# A nanobody against the Klebsiella immunity protein CdiI

The nanobody covers a stretch of β-strands and neighboring loops on CdiI, a ribonuclease toxin immunity protein from Klebsiella. This surface mixes nonpolar side chains with asparagines and several negatively charged glutamates.

Target sequence: MRELFGQPYDTTEENWVIKGYFDRMYSDGDFVRAIRLLVERNALNTDGAYCCFINNIENGSVEVEFAWGYPPSEEETVVVSEETCFEYLKLAAKKYIQRHPEDVCIVQGIISKLA

Starting nanobody: DVQLVESGGGLVQAGGSLRVSCAASGRTFDIKTVGWFRQAPGKEREFVAAIQWIDGSTYYADSVKGRFTISRDSAKNTVYLQMNSLKPEDTAVYYCAAYPGFSIKGISRRGYYQYWGQGTQVTVSS

Folding the sequences together gives this model.
């Protein structure tokens, strides 16, 4: 399996784009690097899978945008809270560990930085 | 680590035209959307126009639609704002800004733009 969540995505789900992002990071062999960056509020981008942190100066909040496609359409773009971003990170990491039990300590160490 | 430098501002008579430019340097891969904002004395910075880098899609504030044109030169990492039929109310400091994402709902919101230039003055005399 080259995908953690797997296509086709249910596009009626609000946050399906986030699944696409993590699946792309996994299939490219970049999953661990990608989550290490995310917990530090940085993001790995590639053609067709994008993430950025937005410091919204209007309200002082930090939001996270995910986009999937080349180029992404409005329907292929979502802006979520950091909390939602990290919830999906944890879901993806659980699936990753099931396939890569040898990486449990590394992945759990990365996730612990969210507590 | 993205730098934006505006140029081309100046004094022009009402009804005239002016083109301002925004040169981007640094980590330009992080730029997905470039926008122009303007600020008149005593007013808040307001959205003017934006262009999305990957497909060239453009967006305009209602107050400038039909008079202003945003365009890009990808080879030079430069964005242009051609301003025609200028009015005294267009007098402002014009700021270039970069938004590292694709969301259309954020495209007119200054809070989403993470990198800003120093501005260039445009003055339209009556």
């Amino acid at each position: 399996m080259r995908e953690l969540f797997g296509q086709p995505y249910d596009t009626t789900e609000e946050n399906w784009v986030i699944k696409g992002y993590f699946d792309r990071m996994y299939s490219d062999g970049d999953f661990v690097r990608a989550i290490r960056l995310l917990v530090e509020r940085n993001a790995l981008n590639t053609d067709g899978a994008y993430c950025c942190f937005i410091n919204n100066i209007e309200n002082g909040s930090v939001e996270v945008e995910f986009a999937w496609g080349y180029p992404p359409s409005e329907e292929e773009t979502v802006v979520v809270s950091e909390e939602t971003c990290f919830e999906y990170l944890k879901l993806a990491a659980k699936k990753y560990i099931q396939r890569h039990p040898e990486d449990v300590c590394i992945v759990q160490g990365i996730i612990s930085k969210l507590a | 680590d993205v730098q934006l430098v505006e140029s081309g501002g100046g004094l022009v008579q009402a009804g005239g035209s002016l083109r301002v430019s925004c040169a981007a340097s640094g980590r330009t891969f992080d730029i997905k959307t470039v926008g122009w904002f303007r600020q008149a004395p005593g007013k808040e910075r307001e959205f003017v126009a934006a262009i999305q880098w990957i497909d060239g899609s453009t967006y305009y504030a209602d107050s400038v639609k039909g008079r202003f044109t945003i365009s890009r030169d990808s080879a030079k990492n430069t964005v242009y704002l051609q301003m025609n039929s200028l009015k005294p109310e267009d007098t402002a400091v014009y700021y270039c800004a970069a938004y590292p994402g694709f969301s259309i709902k954020g495209i007119s919101r200054r809070g989403y733009y993470q990198y800003w230039g120093q501005g260039t003055q445009v003055t339209v005399s009556s």

Residues are numbered sequentially along each chain, not by an antibody scheme. Both chains have an I54, and target residues are marked as such throughout. Most starting contacts come from CDR3, the nanobody's third binding loop, where the mutations lie unless otherwise noted.

Nothing here is measured in a laboratory: the structures and all effects on binding are computed. Each round mutates the template, meaning the best design so far.

## CDR3 over the target's strands

What does G101F do? The starting glycine only grazes target C52 and E65. The mutation is predicted to impair binding. No reliable bound structure emerges, so contacts cannot explain the result, though a rigid ring may be hard to fit here.

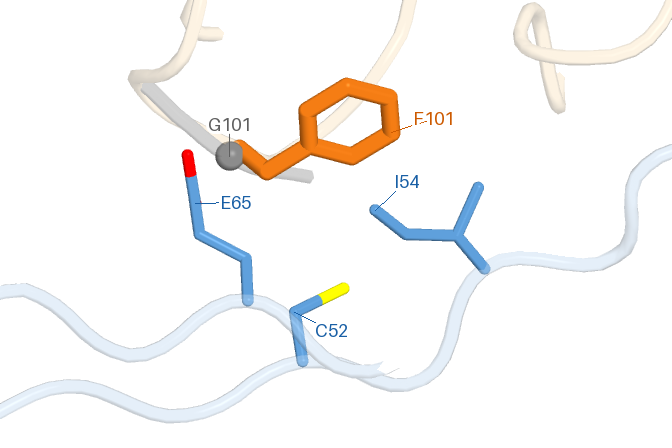
G101F near target C52, I54 and E65, with the old side chain gray, the new one orange and target residues blue. The close-ups each come from a single predicted structure, whose polar contacts are dashed; only those that persist from model to model count as bonds in the text.

How does F102P fare? The phenylalanine rests against target Y50 and P72, and its backbone hydrogen-bonds to target E65. Proline is disfavored by the calculation. It keeps only the contact with target Y50, and binder Y99 loses its hold on target I54 and E65, although some contacts form elsewhere. Proline has neither an aromatic ring nor a backbone NH, which probably accounts for the local losses.

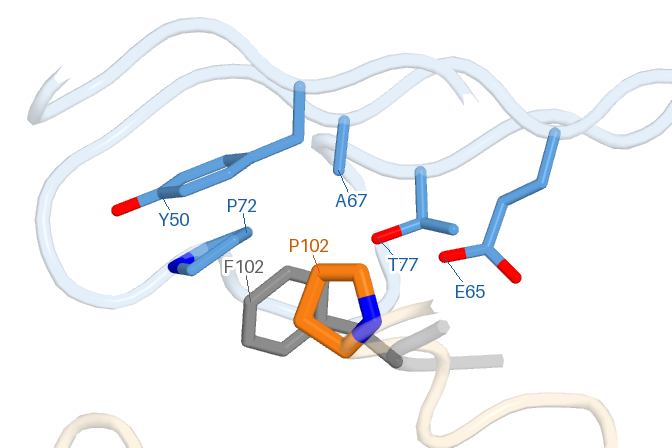
F102P with target Y50, E65, A67, P72 and T77.

What happens with Y99H/P100I/F102M? Binder Y99 lies against target I54 and hydrogen-bonds to target E65, P100 sits on target C52, and F102 spans target Y50 and P72. The combination is predicted to be strongly deleterious. The model cannot place it with confidence, and no single mutation can be blamed.

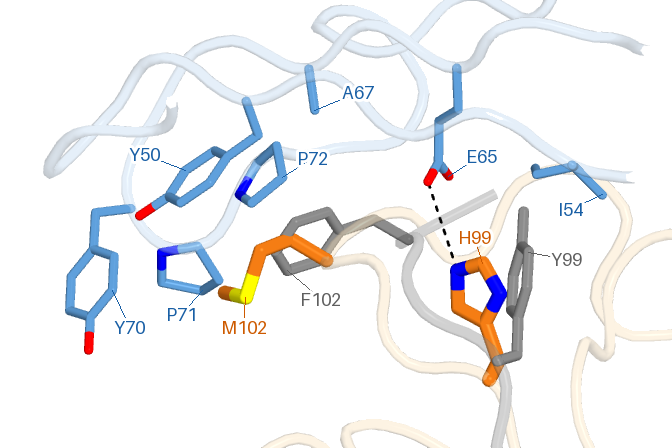
F102M and Y99H near target Y50, I54, E65 and P72.

What about Y99F alone? This keeps the ring that meets target I54 and removes the hydroxyl available to target E65. Predicted binding is severely impaired, and the binding geometry becomes uncertain. The hydroxyl's hydrogen bond probably anchors the loop in this template.

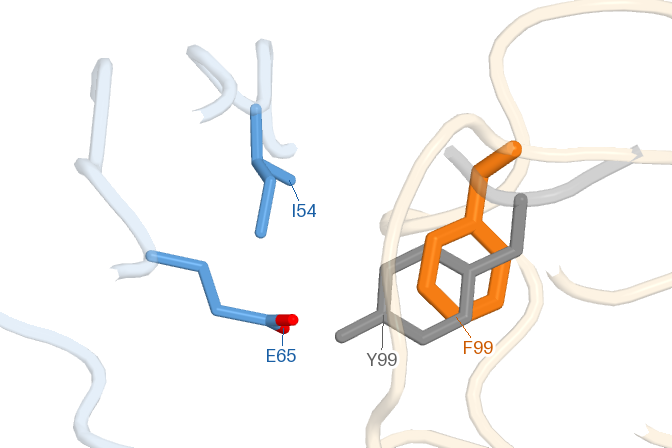
Y99F laid onto the template's pose, beside target I54 and E65.

How does P100M/Y112H/Q114T compare? Binder P100 touches target C52, Y112 and Q114 both touch target I54, and Q114 hydrogen-bonds to the backbone and side chain of target N55. The calculation strongly disfavors the trio. It yields no dependable complex, and the three effects cannot be separated.

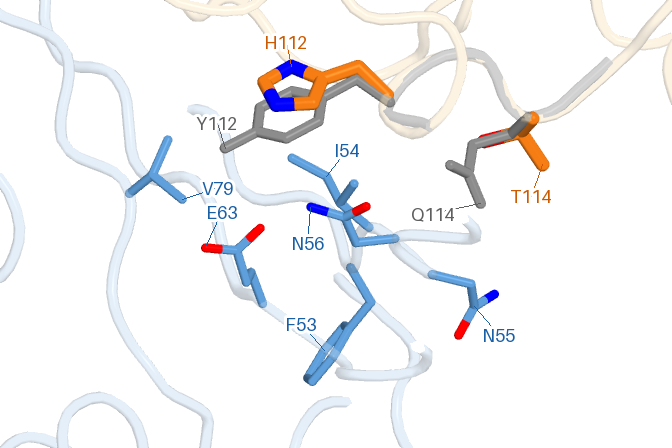
Y112H and Q114T laid onto the template's pose, near target I54, N55, N56 and E63.

What comes of G101Q/F102Y/Q114N? The original residues lie by target C52 and E65, target Y50 and P72, and target I54 and N55, respectively. This set is predicted to impair binding greatly. With no trustworthy pose the cause stays open, even though two of the three mutations look chemically conservative.

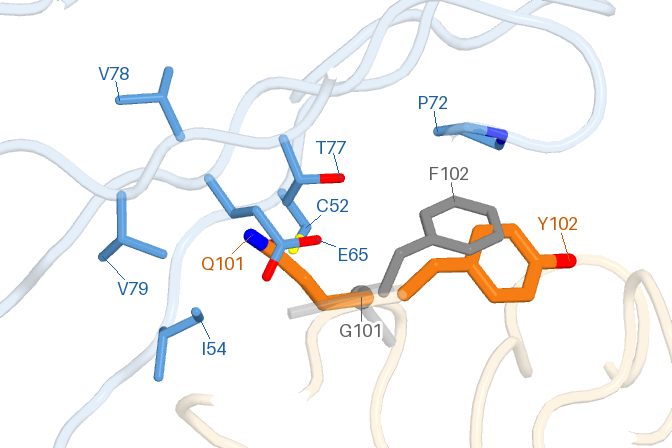
F102Y and G101Q laid onto the template's pose, near target C52, I54, E65 and P72.

## The flanks of the CDR3 footprint

What is the effect of G111V? This glycine skims the target segment from I54 to E58. Valine is predicted to be deleterious, so the starting design remains the template. No confident placement is found; perhaps the loop needs glycine's small size or backbone freedom here.

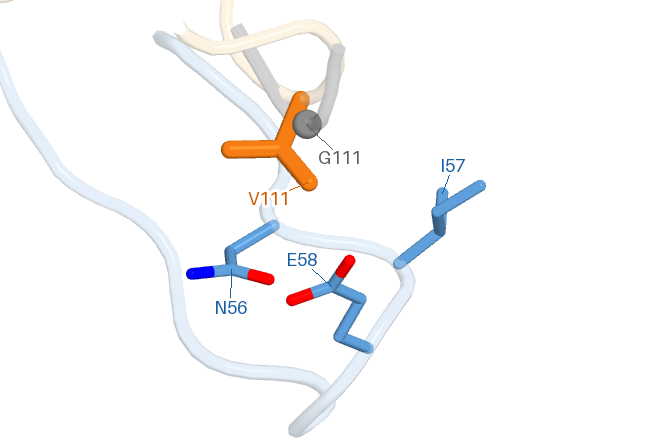
G111V beside target N56, I57 and E58.

What does the neighboring mutation Y112S do? The tyrosine leans on target I54. Serine is predicted to improve binding, and Y112S enters the template. It scarcely reaches target I54, but binder P100 now packs there and binder R109 forms a salt bridge with target E63. Removing the ring may let this version of the loop settle differently.

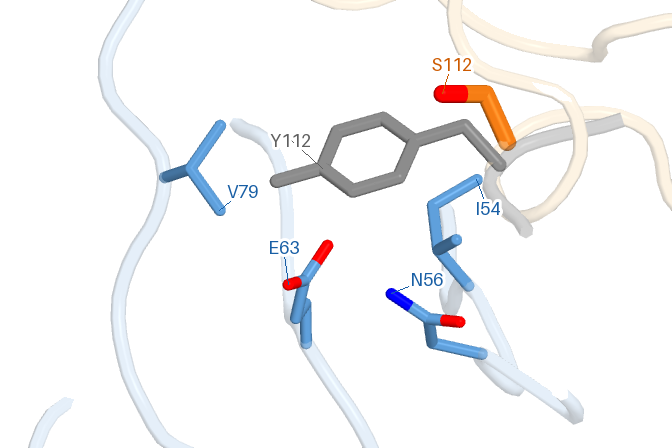
Y112S with target I54, N56, E63 and V79.

How does I104E fare? The isoleucine lies against target E74. The mutation is predicted to be neutral and is not kept. Glutamate also packs on target E74, with a backbone hydrogen bond to it, but brings like charges close. Contacts that do not depend on a nonpolar side chain may explain the tolerance.

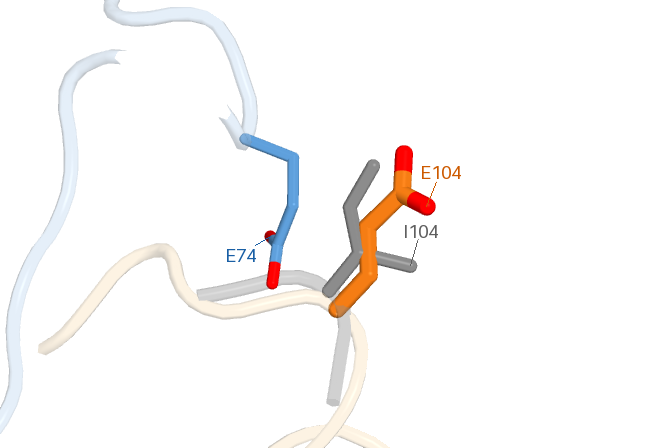
I104E beside target E74.

What follows from G106L? The glycine has no lasting contact with the target. Leucine is predicted to be beneficial and joins Y112S in the template. It rests on target V79, while binder F102 reaches target A67 and binder S103 and Q114 gain hydrogen bonds to target E74 and N55, respectively. Covering the nonpolar valine plausibly steadies the loop, despite some packing lost by binder P100 and I104.

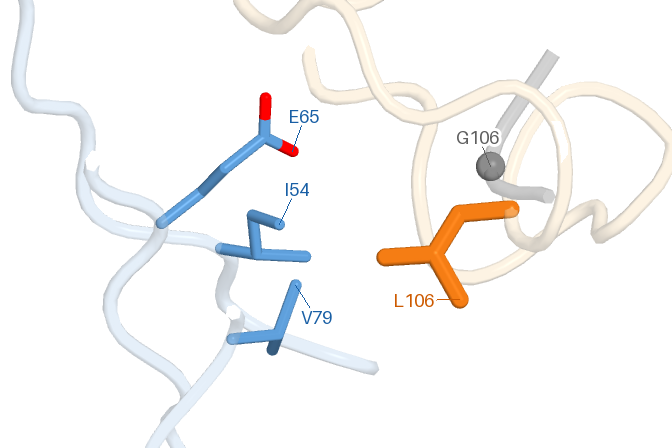
G106L with target I54, E65 and V79.

## Around target I54 and the adjoining loops

What happens with S112F? The serine makes only glancing contact with target I54. The calculation strongly disfavors this mutation. The ring packs against target I54, N56 and E63, but binder Q114 loses packing and a hydrogen bond at target N55, and binder S103 loses its bond to target E74. In this template, the added bulk seems to come at the expense of other contacts.

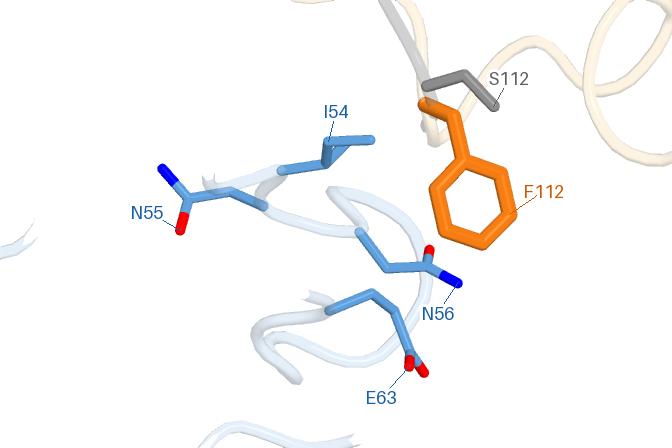
S112F with target I54, N55, N56 and E63.

How does G101L compare? The glycine still barely meets target C52 and E65. Leucine is predicted to be neutral, and the template stays as it is. The new side chain covers target C52, I54 and E65, but binder K32 in CDR1 leaves target Y50, and binder I54 in CDR2 leaves target Y70 and P71. The gains and losses may cancel.

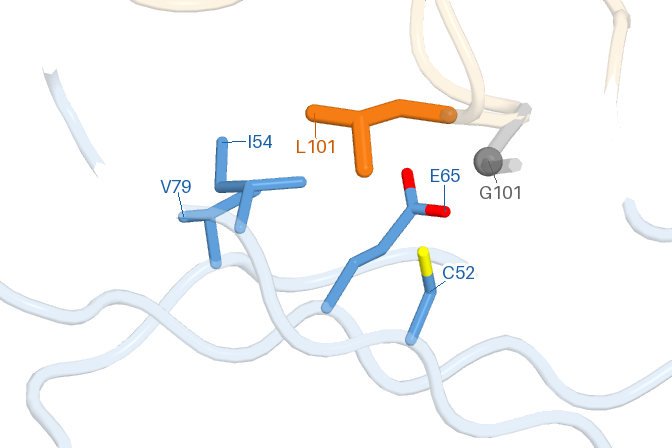
G101L with target C52, I54, E65 and V79.

What does G111D do? The glycine brushes target I54, N55, N56 and E58. Aspartate is predicted to be highly deleterious. It touches target I57 and hydrogen-bonds to its backbone, but binder R110 loses its salt bridge to target E58. The added negative charge may contribute, though the earlier valine result suggests a broader preference for glycine.

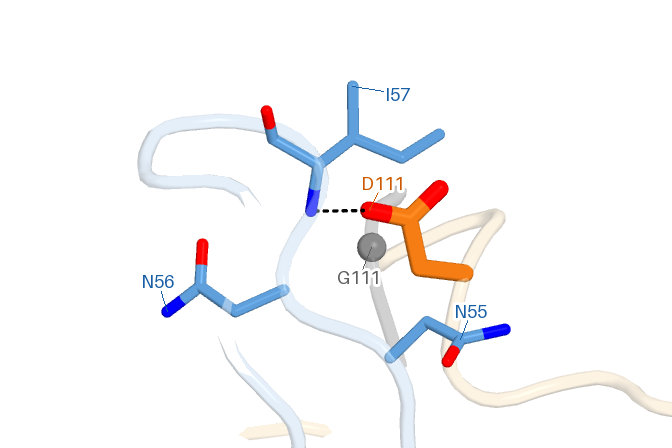
G111D beside target N55, N56 and I57.

What comes of Y99L? The tyrosine still packs against target I54 and hydrogen-bonds to target E65. The mutation is predicted to impair binding sharply. Leucine makes no stable contact, the nanobody shifts, and binder K32 and I54 lose their packing. As with Y99F, the likely cause is removal of an anchor with nothing to replace it.

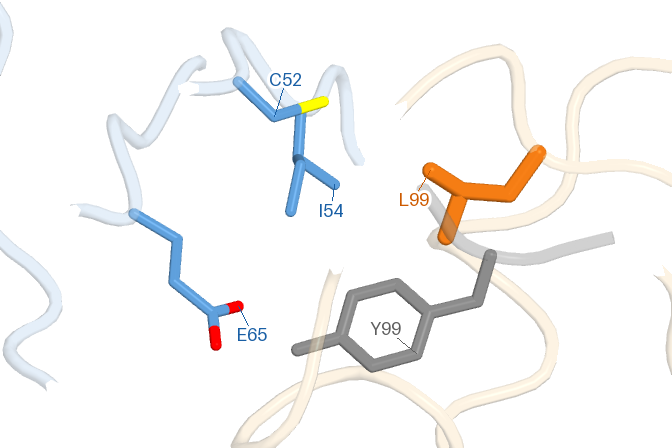
Y99L with target C52, I54 and E65.

What is the effect of S112R? The serine hardly contacts target I54. Arginine is heavily disfavored by the calculation. It packs against target I54 and N56, hydrogen-bonds to the latter and forms a salt bridge with target E63. However, binder R109 switches from target E63 to target E58, where binder R110 loses packing. The new charge appears to compete for a partner already in use.

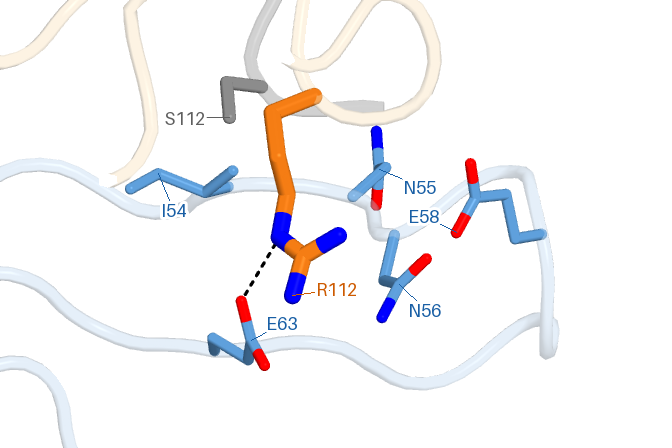
S112R with target I54, N56, E58 and E63.

How do Y99L/G101L/S112F behave together? In the template, Y99 holds target I54 and E65, while G101 and S112 only graze the surface. The combination is predicted to improve binding and becomes the template, although on the same background two of its mutations are strongly disfavored alone and the other is neutral.

Binder L101 now covers target C52, I54 and E65, and F112 covers target I54, N55, N56 and E63, while L99 barely reaches the target. Binder P100 moves from target C52 to target I54, and binder K32 leaves target Y50. One reading is that L101 takes over the tyrosine's anchoring role, while the smaller residue at 99 lets the loop accommodate F112.

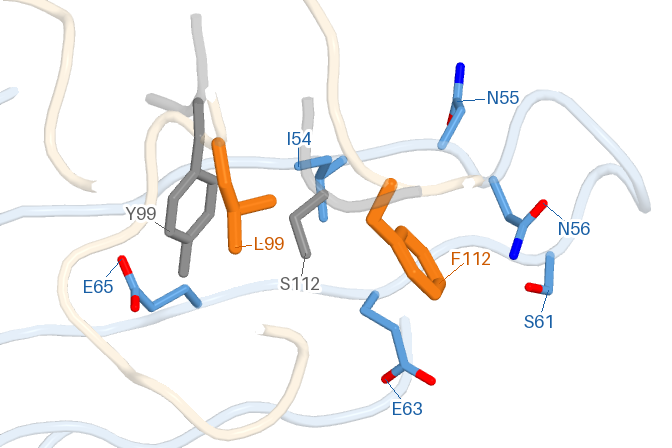
S112F and Y99L near target I54, N55, N56, E63 and E65.

What happens with I54L/L106P/F112Y? Binder I54 in CDR2 touches target P71, L106 lies on target E63 and V79, and F112 covers target I54, N55, N56 and E63. The set is predicted to be strongly deleterious and is not kept. No reliable complex results. Proline may distort the loop, but this round cannot isolate a cause.

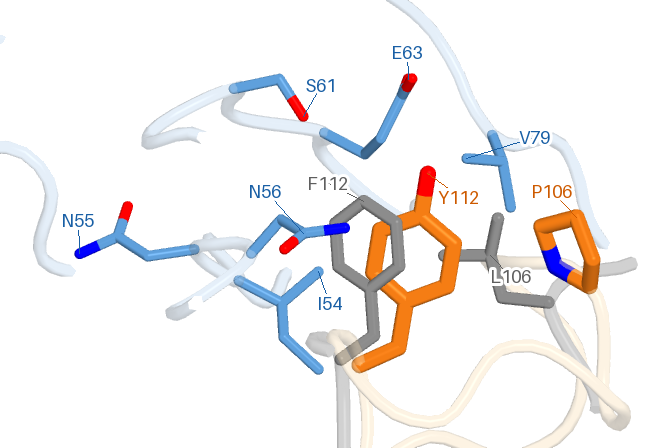
F112Y and L106P laid onto the template's pose, near target I54, N56, E63 and V79.

## The whole interface

The best design carries Y99L/G101L/G106L/Y112F relative to the start. It is predicted to bind far better than the starting nanobody, and its interface is modelled with confidence.

Its sequence: DVQLVESGGGLVQAGGSLRVSCAASGRTFDIKTVGWFRQAPGKEREFVAAIQWIDGSTYYADSVKGRFTISRDSAKNTVYLQMNSLKPEDTAVYYCAALPLFSIKLISRRGFYQYWGQGTQVTVSS

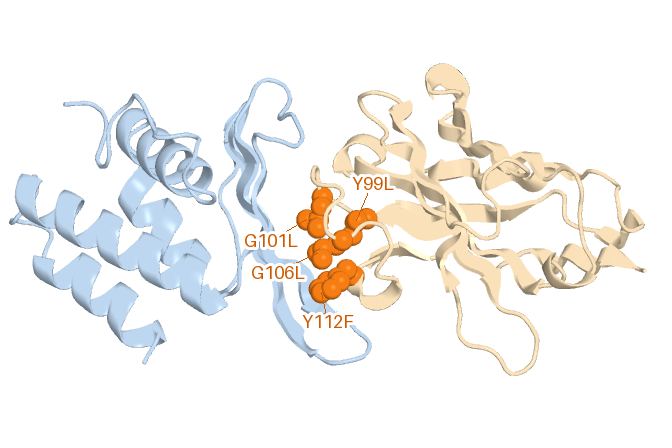
The final complex, with the target pale blue, the binder pale orange and side chains that differ from the start as orange spheres.

The predictions favor a CDR3 that lays nonpolar side chains across the target's strands. Binder P100, L101 and F112 surround target I54, F102 spans target Y50, A67 and P72, and L106 covers target V79. Leucine at 99, leucine at 101 and phenylalanine at 112 are favored as a set. Without that set, the calculation prefers tyrosine at 99 and a small serine at 112.

Polar contacts surround this packing in the favored design. The backbone of binder residues 102 to 104 hydrogen-bonds to target E65 and E74, binder S103 bonds to target E74 and T77, and binder Q114 bonds to the backbone of target N55. Positively charged binder K105 and R110 pair with target E74 and E58, respectively.

The predictions argue against proline at 102, phenylalanine at 101, arginine at 112, and valine or aspartate in place of G111, whose backbone bonds to target I57 in the best design. Above all, they favor judging the binder positions around target I54 together, because a side chain that is disfavored alone can suit this target once its neighbors change.